A nanobody against a DUF2007 domain

The target was a DUF2007 domain-containing protein from a Rikenellaceae bacterium.

Target sequence: MKDTKMDSTSLIALARFDRAEQLAVARSILDNANIDSVVRNEYTATILPLGDNFAAELMVREEDAARASRLLRDFIKGI

Starting nanobody, numbered sequentially: QVQLQESGGGSVQAGGSLRLSCVASGSISGIIAVDWYRQAPGKQRELVAGIASTGETVYGDFVKGRFTISRDNAKNTVYLQMDSLKPEDTAVYYCAADSLGPYLILEEYWGHGTQVTVSS

Here is the predicted structure of the unmutated complex.
């Protein structure tokens, strides 16, 4: 299952999210448009228990990137 | 690092035609799509047309059949041919580009806009 995202296409990051609820909305927008997405969690290495260690990139196939960017453009600017 | 310059706006009578141009310069090697948007006073910005580096095109529902987006030999000039213009097409038209940065993260760039005014 995971080989398809690694082997057959170049994945690119549309956006980085610091909040899980914003990521979930963005993924729902893409799902409604039948655009596959995956999340790459890029945690800053945090030695301190101070909170904000959520950092996620929303990835799509390069072939979908233009469409996905257009769908998300207003959402990202609104947050 | 990408600059976009629109041109070709102006005033025409209903039924007329205009051709908009968007010239991209700067660090342009990563551009994957160039789009035209428009915004009329008091209205939300809306997609008019877009062209991807693959050549794939899209059009907003309201302009289907009247406008044509094209790219000049992929040298970073994108045109919007607008035919059969209507007064409701009056707006500022913006060129926007998505460019892939060094960490495979898309970056968004916008031009300053060009006014299109269609008289009845």
């Amino acid at each position: 299952m995971k080989d398809t995202k690694m082997d057959s296409t170049s994945l690119i990051a549309l956006a980085r999210f610091d909040r899980a609820e914003q990521l979930a909305v963005a993924r729902s927008i893409l799902d409604n448009a039948n655009i596959d997405s995956v999340v790459r969690n890029e945690y800053t290495a945090t030695i301190l228990p101070l909170g904000d260690n959520f950092a996620a990139e929303l990835m799509v196939r390069e072939e979908d990137a233009a469409r996905a960017s257009r769908l998300l453009r207003d959402f990202i600017k609104g947050i | 690092q990408v600059q976009l310059q629109e041109s070709g706006g102006g005033s025409v009578q209903a039924g007329g035609s205009l051709r908009l141009s968007c010239v991209a310069s700067g660090s342009i090697s990563g551009i994957i799509a160039v789009d035209w948007y428009r915004q009329a006073p008091g209205k939300q910005r809306e997609l008019v047309a877009g062209i991807a580096s693959t050549g794939e095109t899209v059009y907003g529902d309201f302009v289907k059949g009247r406008f044509t987006i094209s790219r000049d030999n992929a040298k970073n000039t994108v045109y919007l041919q607008m035919d059969s213009l209507k007064p409701e097409d009056t707006a500022v038209y913006y060129c926007a580009a998505d460019s892939l940065g060094p960490y495979l993260i898309l970056e968004e760039y916008w031009g300053h806009g060009t006014q299109v005014t269609v008289s009845s």

All structures and effects on binding came from a structure prediction model's assessment of the interface, not from measurement.

The first mutant, I51R/L106Y, was predicted to reduce binding. In the starting design, the binder's I51 in CDR2 grazed target R70, while L106 in CDR3 rested against target I12 and L14 and shared a backbone hydrogen bond with A13. The mutant could not be placed reliably. Arginine near another arginine may have been repelled, or tyrosine may have crowded the target's strand.

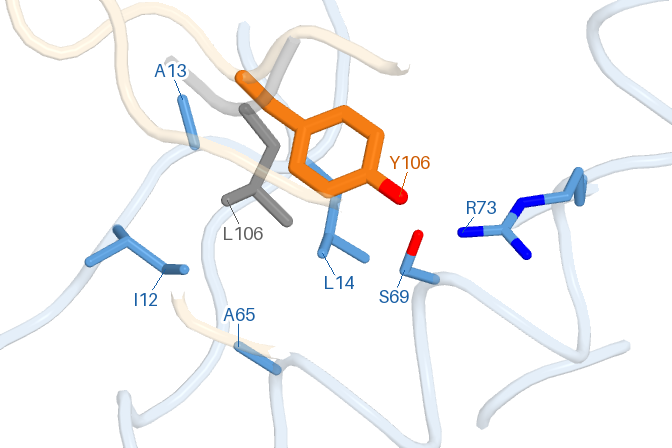
L106Y near target I12, A13 and L14, with the old side chain gray, the new one orange and target residues blue. In every panel, a dashed line is a polar contact in that particular model; a bond that most other predictions lack is treated as absent in the text.

What A33Q/E56Y did to predicted binding was weaken it. The binder's A33 in CDR1 had lain against A66 on a target helix, whereas E56 in CDR2 had no lasting contact. No dependable pose emerged. Two alanines allow a close approach, which a longer glutamine might have prevented.

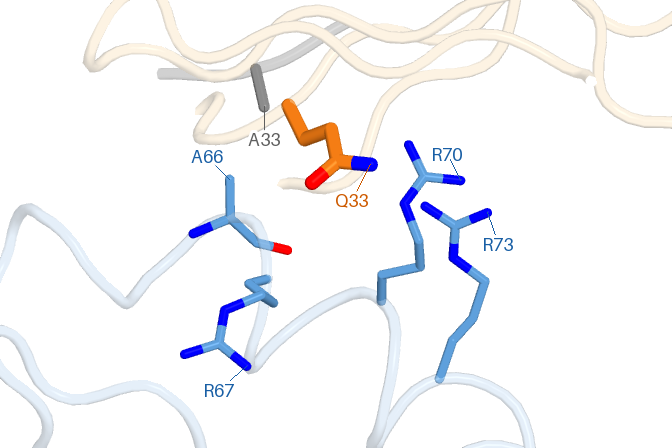
A33Q near target A66, R67 and R70.

With L100F/L106N, the binder was expected to hold the target less tightly. Both CDR3 leucines had touched target I12, and the new complex was too uncertain to interpret. Phenylalanine added a rigid ring and asparagine brought a polar amide, either of which might have fitted this nonpolar patch poorly.

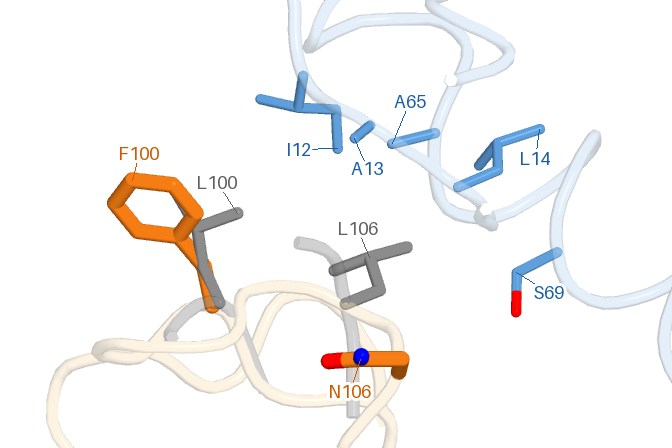
L100F and L106N near target I12, A13 and L14.

For Y103F/L106Y, the prediction was reduced binding, again without a trustworthy pose. The binder's Y103 in CDR3 had no regular partner on the target. Tyrosine at 106 had now appeared in two weaker mutants, which cast suspicion on its bulk, although it was never tested alone.

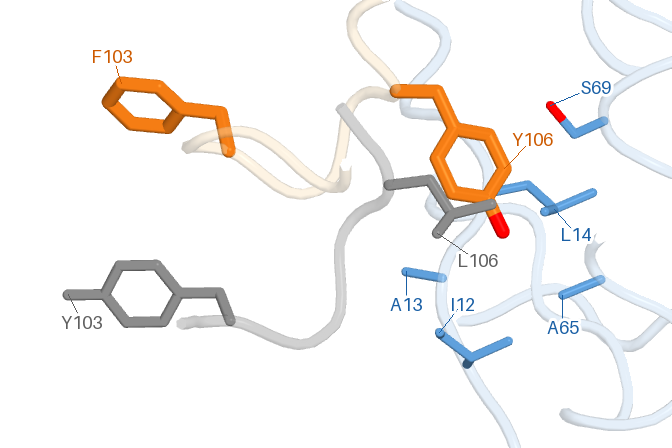
Y103F and L106Y near target I12, A13 and L14.

The computed effect of I51V/L100I was to strengthen binding, and this mutant became the running best. V51 still only grazed target R70, but the binder shifted, and I100 lay against target L14 instead of I12. Binder T54, D98 and L104 gained contact with target E62, S69 and A13, respectively. Binder V58 drew back from R70, and L106 lost both I12 and its backbone bond to A13. These modest aliphatic changes seemed to reseat the binder, though neither could be credited alone.

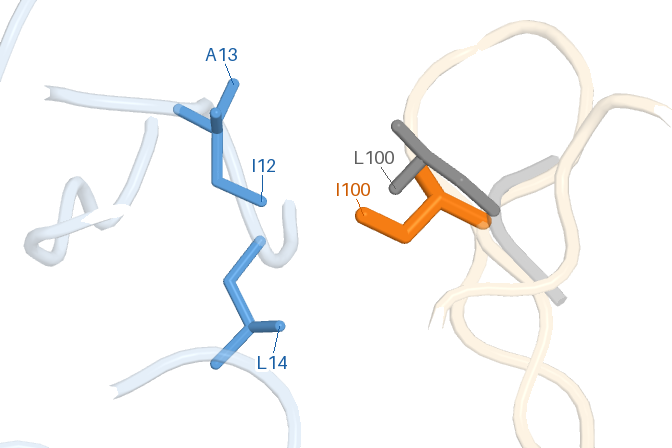
L100I near target I12, A13 and L14.

With I32R/I100Q, the binder appeared to bind far less tightly in the model, which found no convincing pose. Its I32 in CDR1 had covered target A65, and I100 had covered L14. Both replacements put polar groups against hydrocarbon, where they would probably shed water without finding compensating partners.

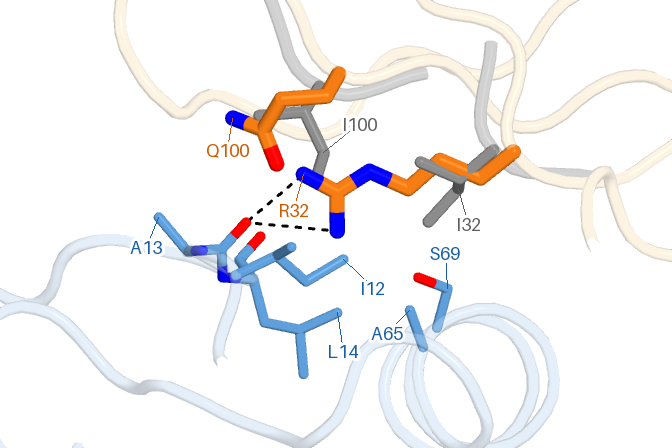
I32R and I100Q near target A65 and L14.

The mutant I32W/E108D drew a prediction of greatly reduced binding, and its position on the target was unresolved. The binder's E108 in CDR3 had formed salt bridges with target R73 and K77. Aspartate kept that charge on a shorter arm, whereas tryptophan added much bulk beside target A65, making it the likelier culprit.

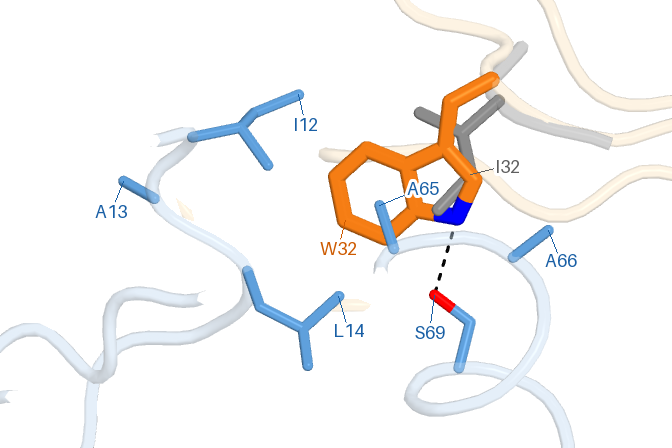
I32W near target A65, A66 and S69.

What D98N/E108D did in the model was strengthen binding, and it became the running best. In CDR3, N98 kept the aspartate's hydrogen bond and close contact with target S69 but gave up its salt bridge to R73. D108 retained the bridges to target R73 and K77 and now also lay against K77. An acid at 98 was evidently dispensable here, and the tolerance of D108 pointed further toward tryptophan as the previous mutant's problem.

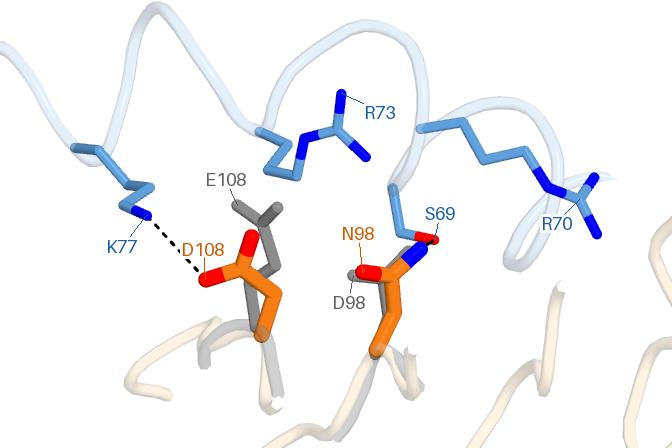
D98N and E108D near target S69, R73 and K77.

With Y103G/L106A, the binder was predicted to bind much less tightly. Its Y103 had only brushed target R16, but L106 had by now settled against target L14, S69 and I76, of which alanine kept just L14. Binder N98 lost its hydrogen bond to S69, L104 left A13, and I100 moved from L14 to I12. Binder I105 gained target E57, while framework R45 approached the like-charged K77. Glycine may have loosened the loop just as alanine reduced its contact area.

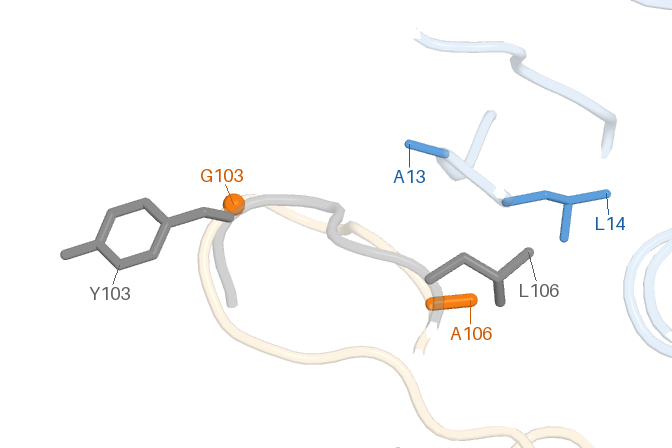
Y103G and L106A near target A13 and L14.

For A33S/L106A, the predicted result was essentially unchanged binding, so the running best stood. S33 sat against target A66 as alanine had. A106 touched L14 and this time recovered the backbone hydrogen bond with target A13. Binder I32 gained A66, and R45 bridged to target D74 while nearing K77. Against this, T54 left target E62, I100 left L14, and N98 lost its bond to S69. Gains and losses apparently balanced.

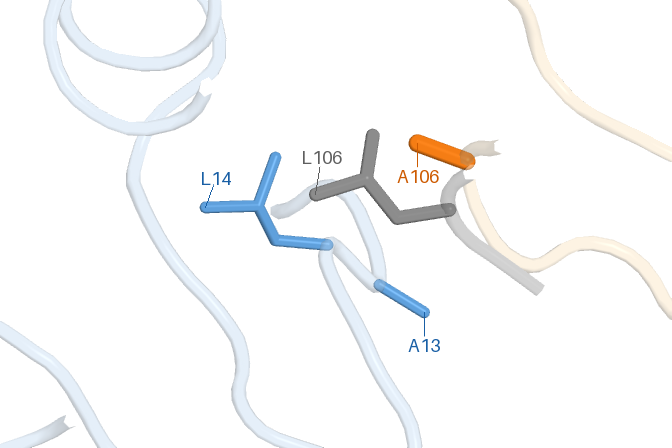
L106A near target A13 and L14.

The effect of V34I/L106A on modelled binding was to weaken it greatly. Binder position 34 in CDR1 had no persistent target contact with either side chain. A106 merely skimmed target L14 and I76, without the backbone bond. Binder L104 lost target A15 and R16, and D108 lost its bridge to K77, suggesting that CDR3 had partly lifted away.

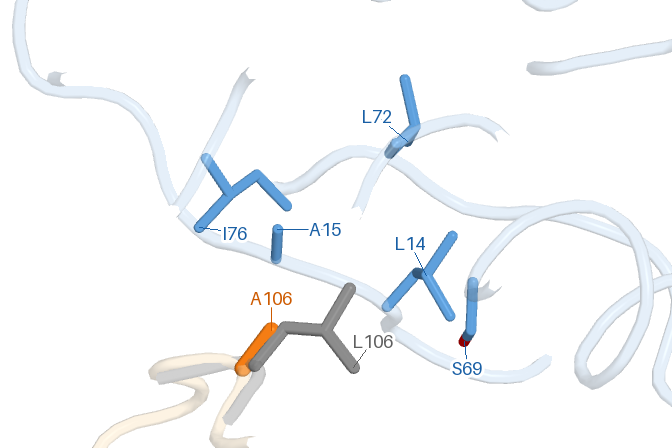
L106A near target L14, S69 and I76.

With A33S/V34I, the binder was expected to bind about as tightly as the running best, which was retained. S33 again met target A66, I34 stayed out of contact, and only the hydrogen bond from binder N98 to target S69 disappeared. V34I and L106A had thus each been tolerated alongside A33S, yet fared badly together, a warning against simply adding up the effects of replacements.

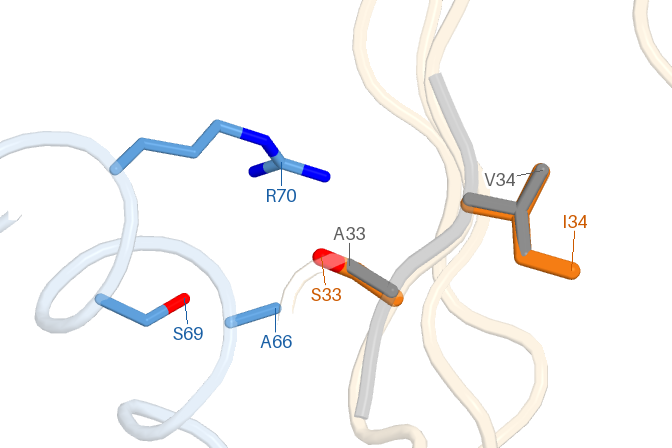
A33S and V34I near target A66, S69 and R70.

The prediction for N98T/Y103W was reduced binding. The binder's T98 hydrogen-bonded to target R73 but abandoned S69, while W103, despite its size, only brushed R16 as tyrosine had. The shorter, branched threonine may have fitted the helix less well, although tryptophan could also have disturbed the loop.

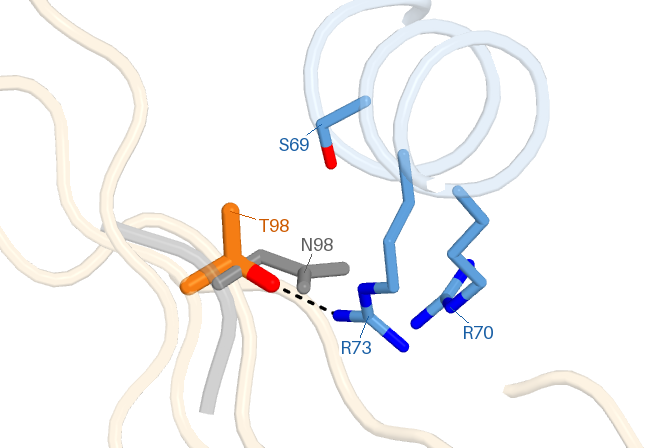
N98T near target S69, R70 and R73.

What N98D/D108Q did to predicted binding was weaken it sharply. The binder's D98 kept its contacts with target S69 and restored a salt bridge to R73. Neutral Q108 still lay against R73 but lost both salt bridges and its contact with K77. Since D98 had served in earlier leading designs, the missing charge at 108 was the more plausible cause, and an acid at 98 did not appear to substitute for it.

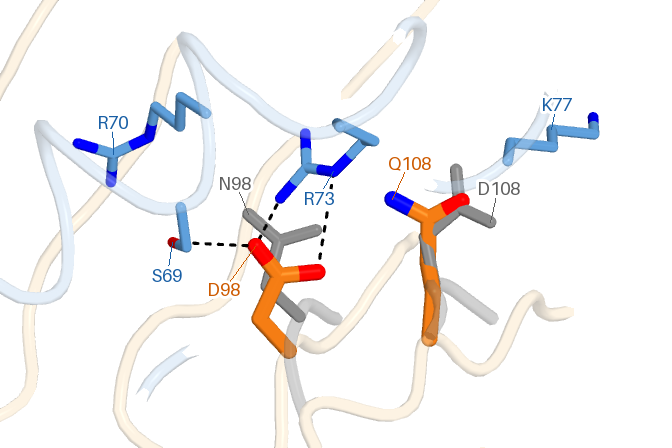
N98D and D108Q near target S69, R73 and K77.

With D35T/V58M, the binder appeared far less able to bind in the model, and no reliable complex formed. Its D35 in CDR1 had lain against target R70 in a salt bridge, and V58 in CDR2 had only skirted that arginine. Threonine could not supply the countercharge, a likely source of the loss, though the longer methionine may have contributed.

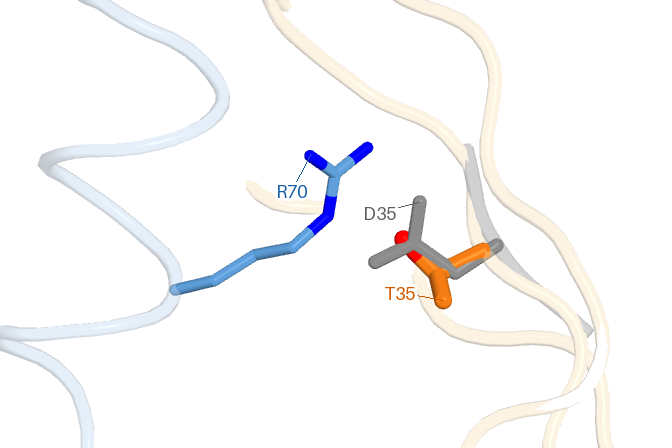
D35T near target R70.

For S99A/L106A, the prediction was enhanced binding, and this mutant became the running best. Binder position 99 in CDR3 made no consistent target contact before or after. The pose shifted, with A106 touching target L14 and forming the backbone hydrogen bond to A13. Binder I32 gained A66 and I105 gained A15, while R45 neared K77. Binder T54 left E62, I100 left L14, and N98 lost its hydrogen bond to S69.

Across the four mutants containing A106, the two with the backbone bond held level or improved, and the two without it fell far behind. Alanine therefore seemed useful only when the loop could pair with the target's strand. S99A may have favored that shape, but the contacts did not reveal how.

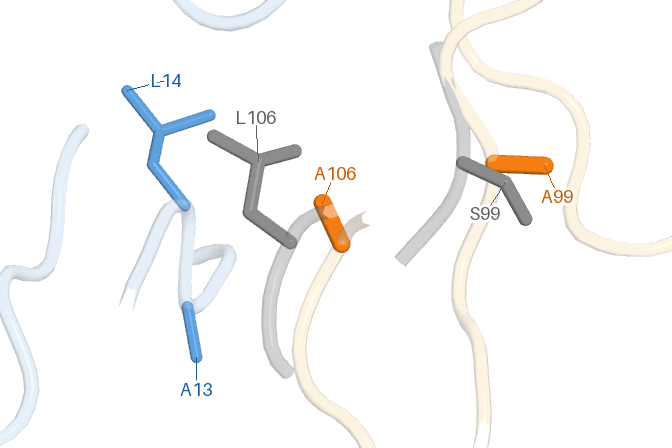
S99A and L106A near target A13 and L14.

The computed effect of A52L/N98S was to weaken binding severely. The binder's A52 in CDR2 had lightly touched target A66 and R70. Leucine pressed against A66, and S98 hydrogen-bonded to both S69 and R73. Yet the pose shifted, binder D35 lost its close fit against R70, and I105 left target A15 and E57. Leucine may have wedged the surfaces apart, at a cost the new hydrogen bonds did not repay.

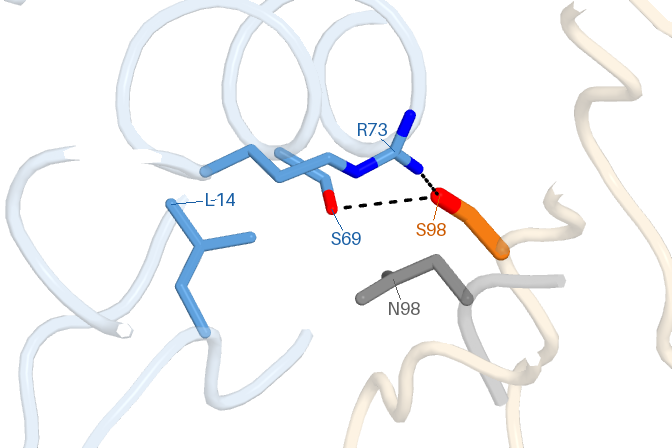
N98S near target S69 and R73.

With A52W/D108Y, the binder was predicted to bind far less tightly, and no credible pose was found. Tryptophan introduced a large ring where binder A52 had sat close to the target helix, and tyrosine removed the charge with which D108 had paired with target R73. Both echoed earlier losses, but their shares could not be separated.

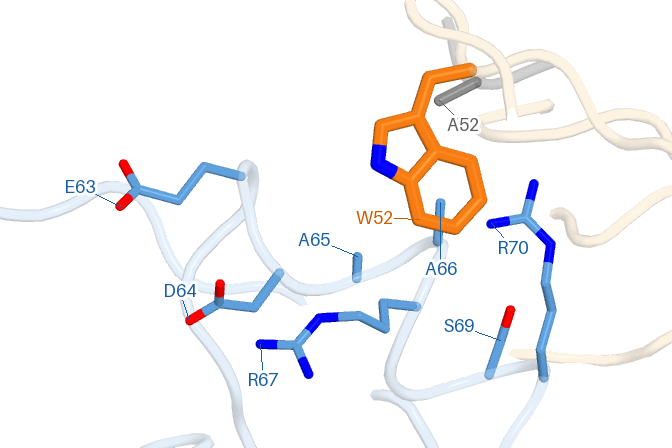
A52W near target A66, R67 and R70.

The best design overall carried I51V/D98N/S99A/L100I/L106A/E108D. It was predicted to bind far better than the starting nanobody, with a confidently modelled interface.

Final sequence: QVQLQESGGGSVQAGGSLRLSCVASGSISGIIAVDWYRQAPGKQRELVAGVASTGETVYGDFVKGRFTISRDNAKNTVYLQMDSLKPEDTAVYYCAANAIGPYLIAEDYWGHGTQVTVSS

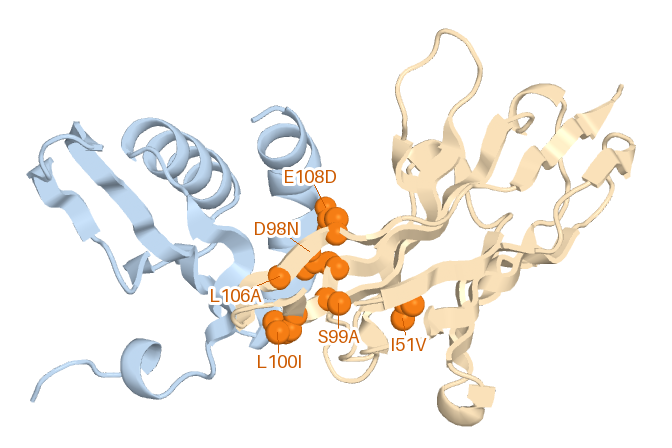
The final complex, with the target pale blue, the binder pale orange and side chains that differ from the start as orange spheres.

For this target, the predictions favored a binder that met its basic helix with well-placed acids and its strand with backbone pairing and modest nonpolar side chains. Binder D35 formed salt bridges with target R70 and R73, and D108 with R73. Around them, V58 lay against R70, framework Y37 and W110 against R73, and neutral N98 against S69, with Y37 also supplying a hydrogen bond. Near target A65 and A66, the preferred binder residues were aliphatic at 32 and small at 33 and 52. Along the strands, binder I105 covered target A15 and E57, while A106, in the company of A99, touched L14 and bonded to the backbone of A13.

The predictions argued against neutralizing binder positions 35 or 108, placing arginine or tryptophan at 32, enlarging 52, and putting tyrosine or asparagine at 106. Because every mutant carried two replacements, these preferences remained inferences, and each was best judged together with the surrounding loop.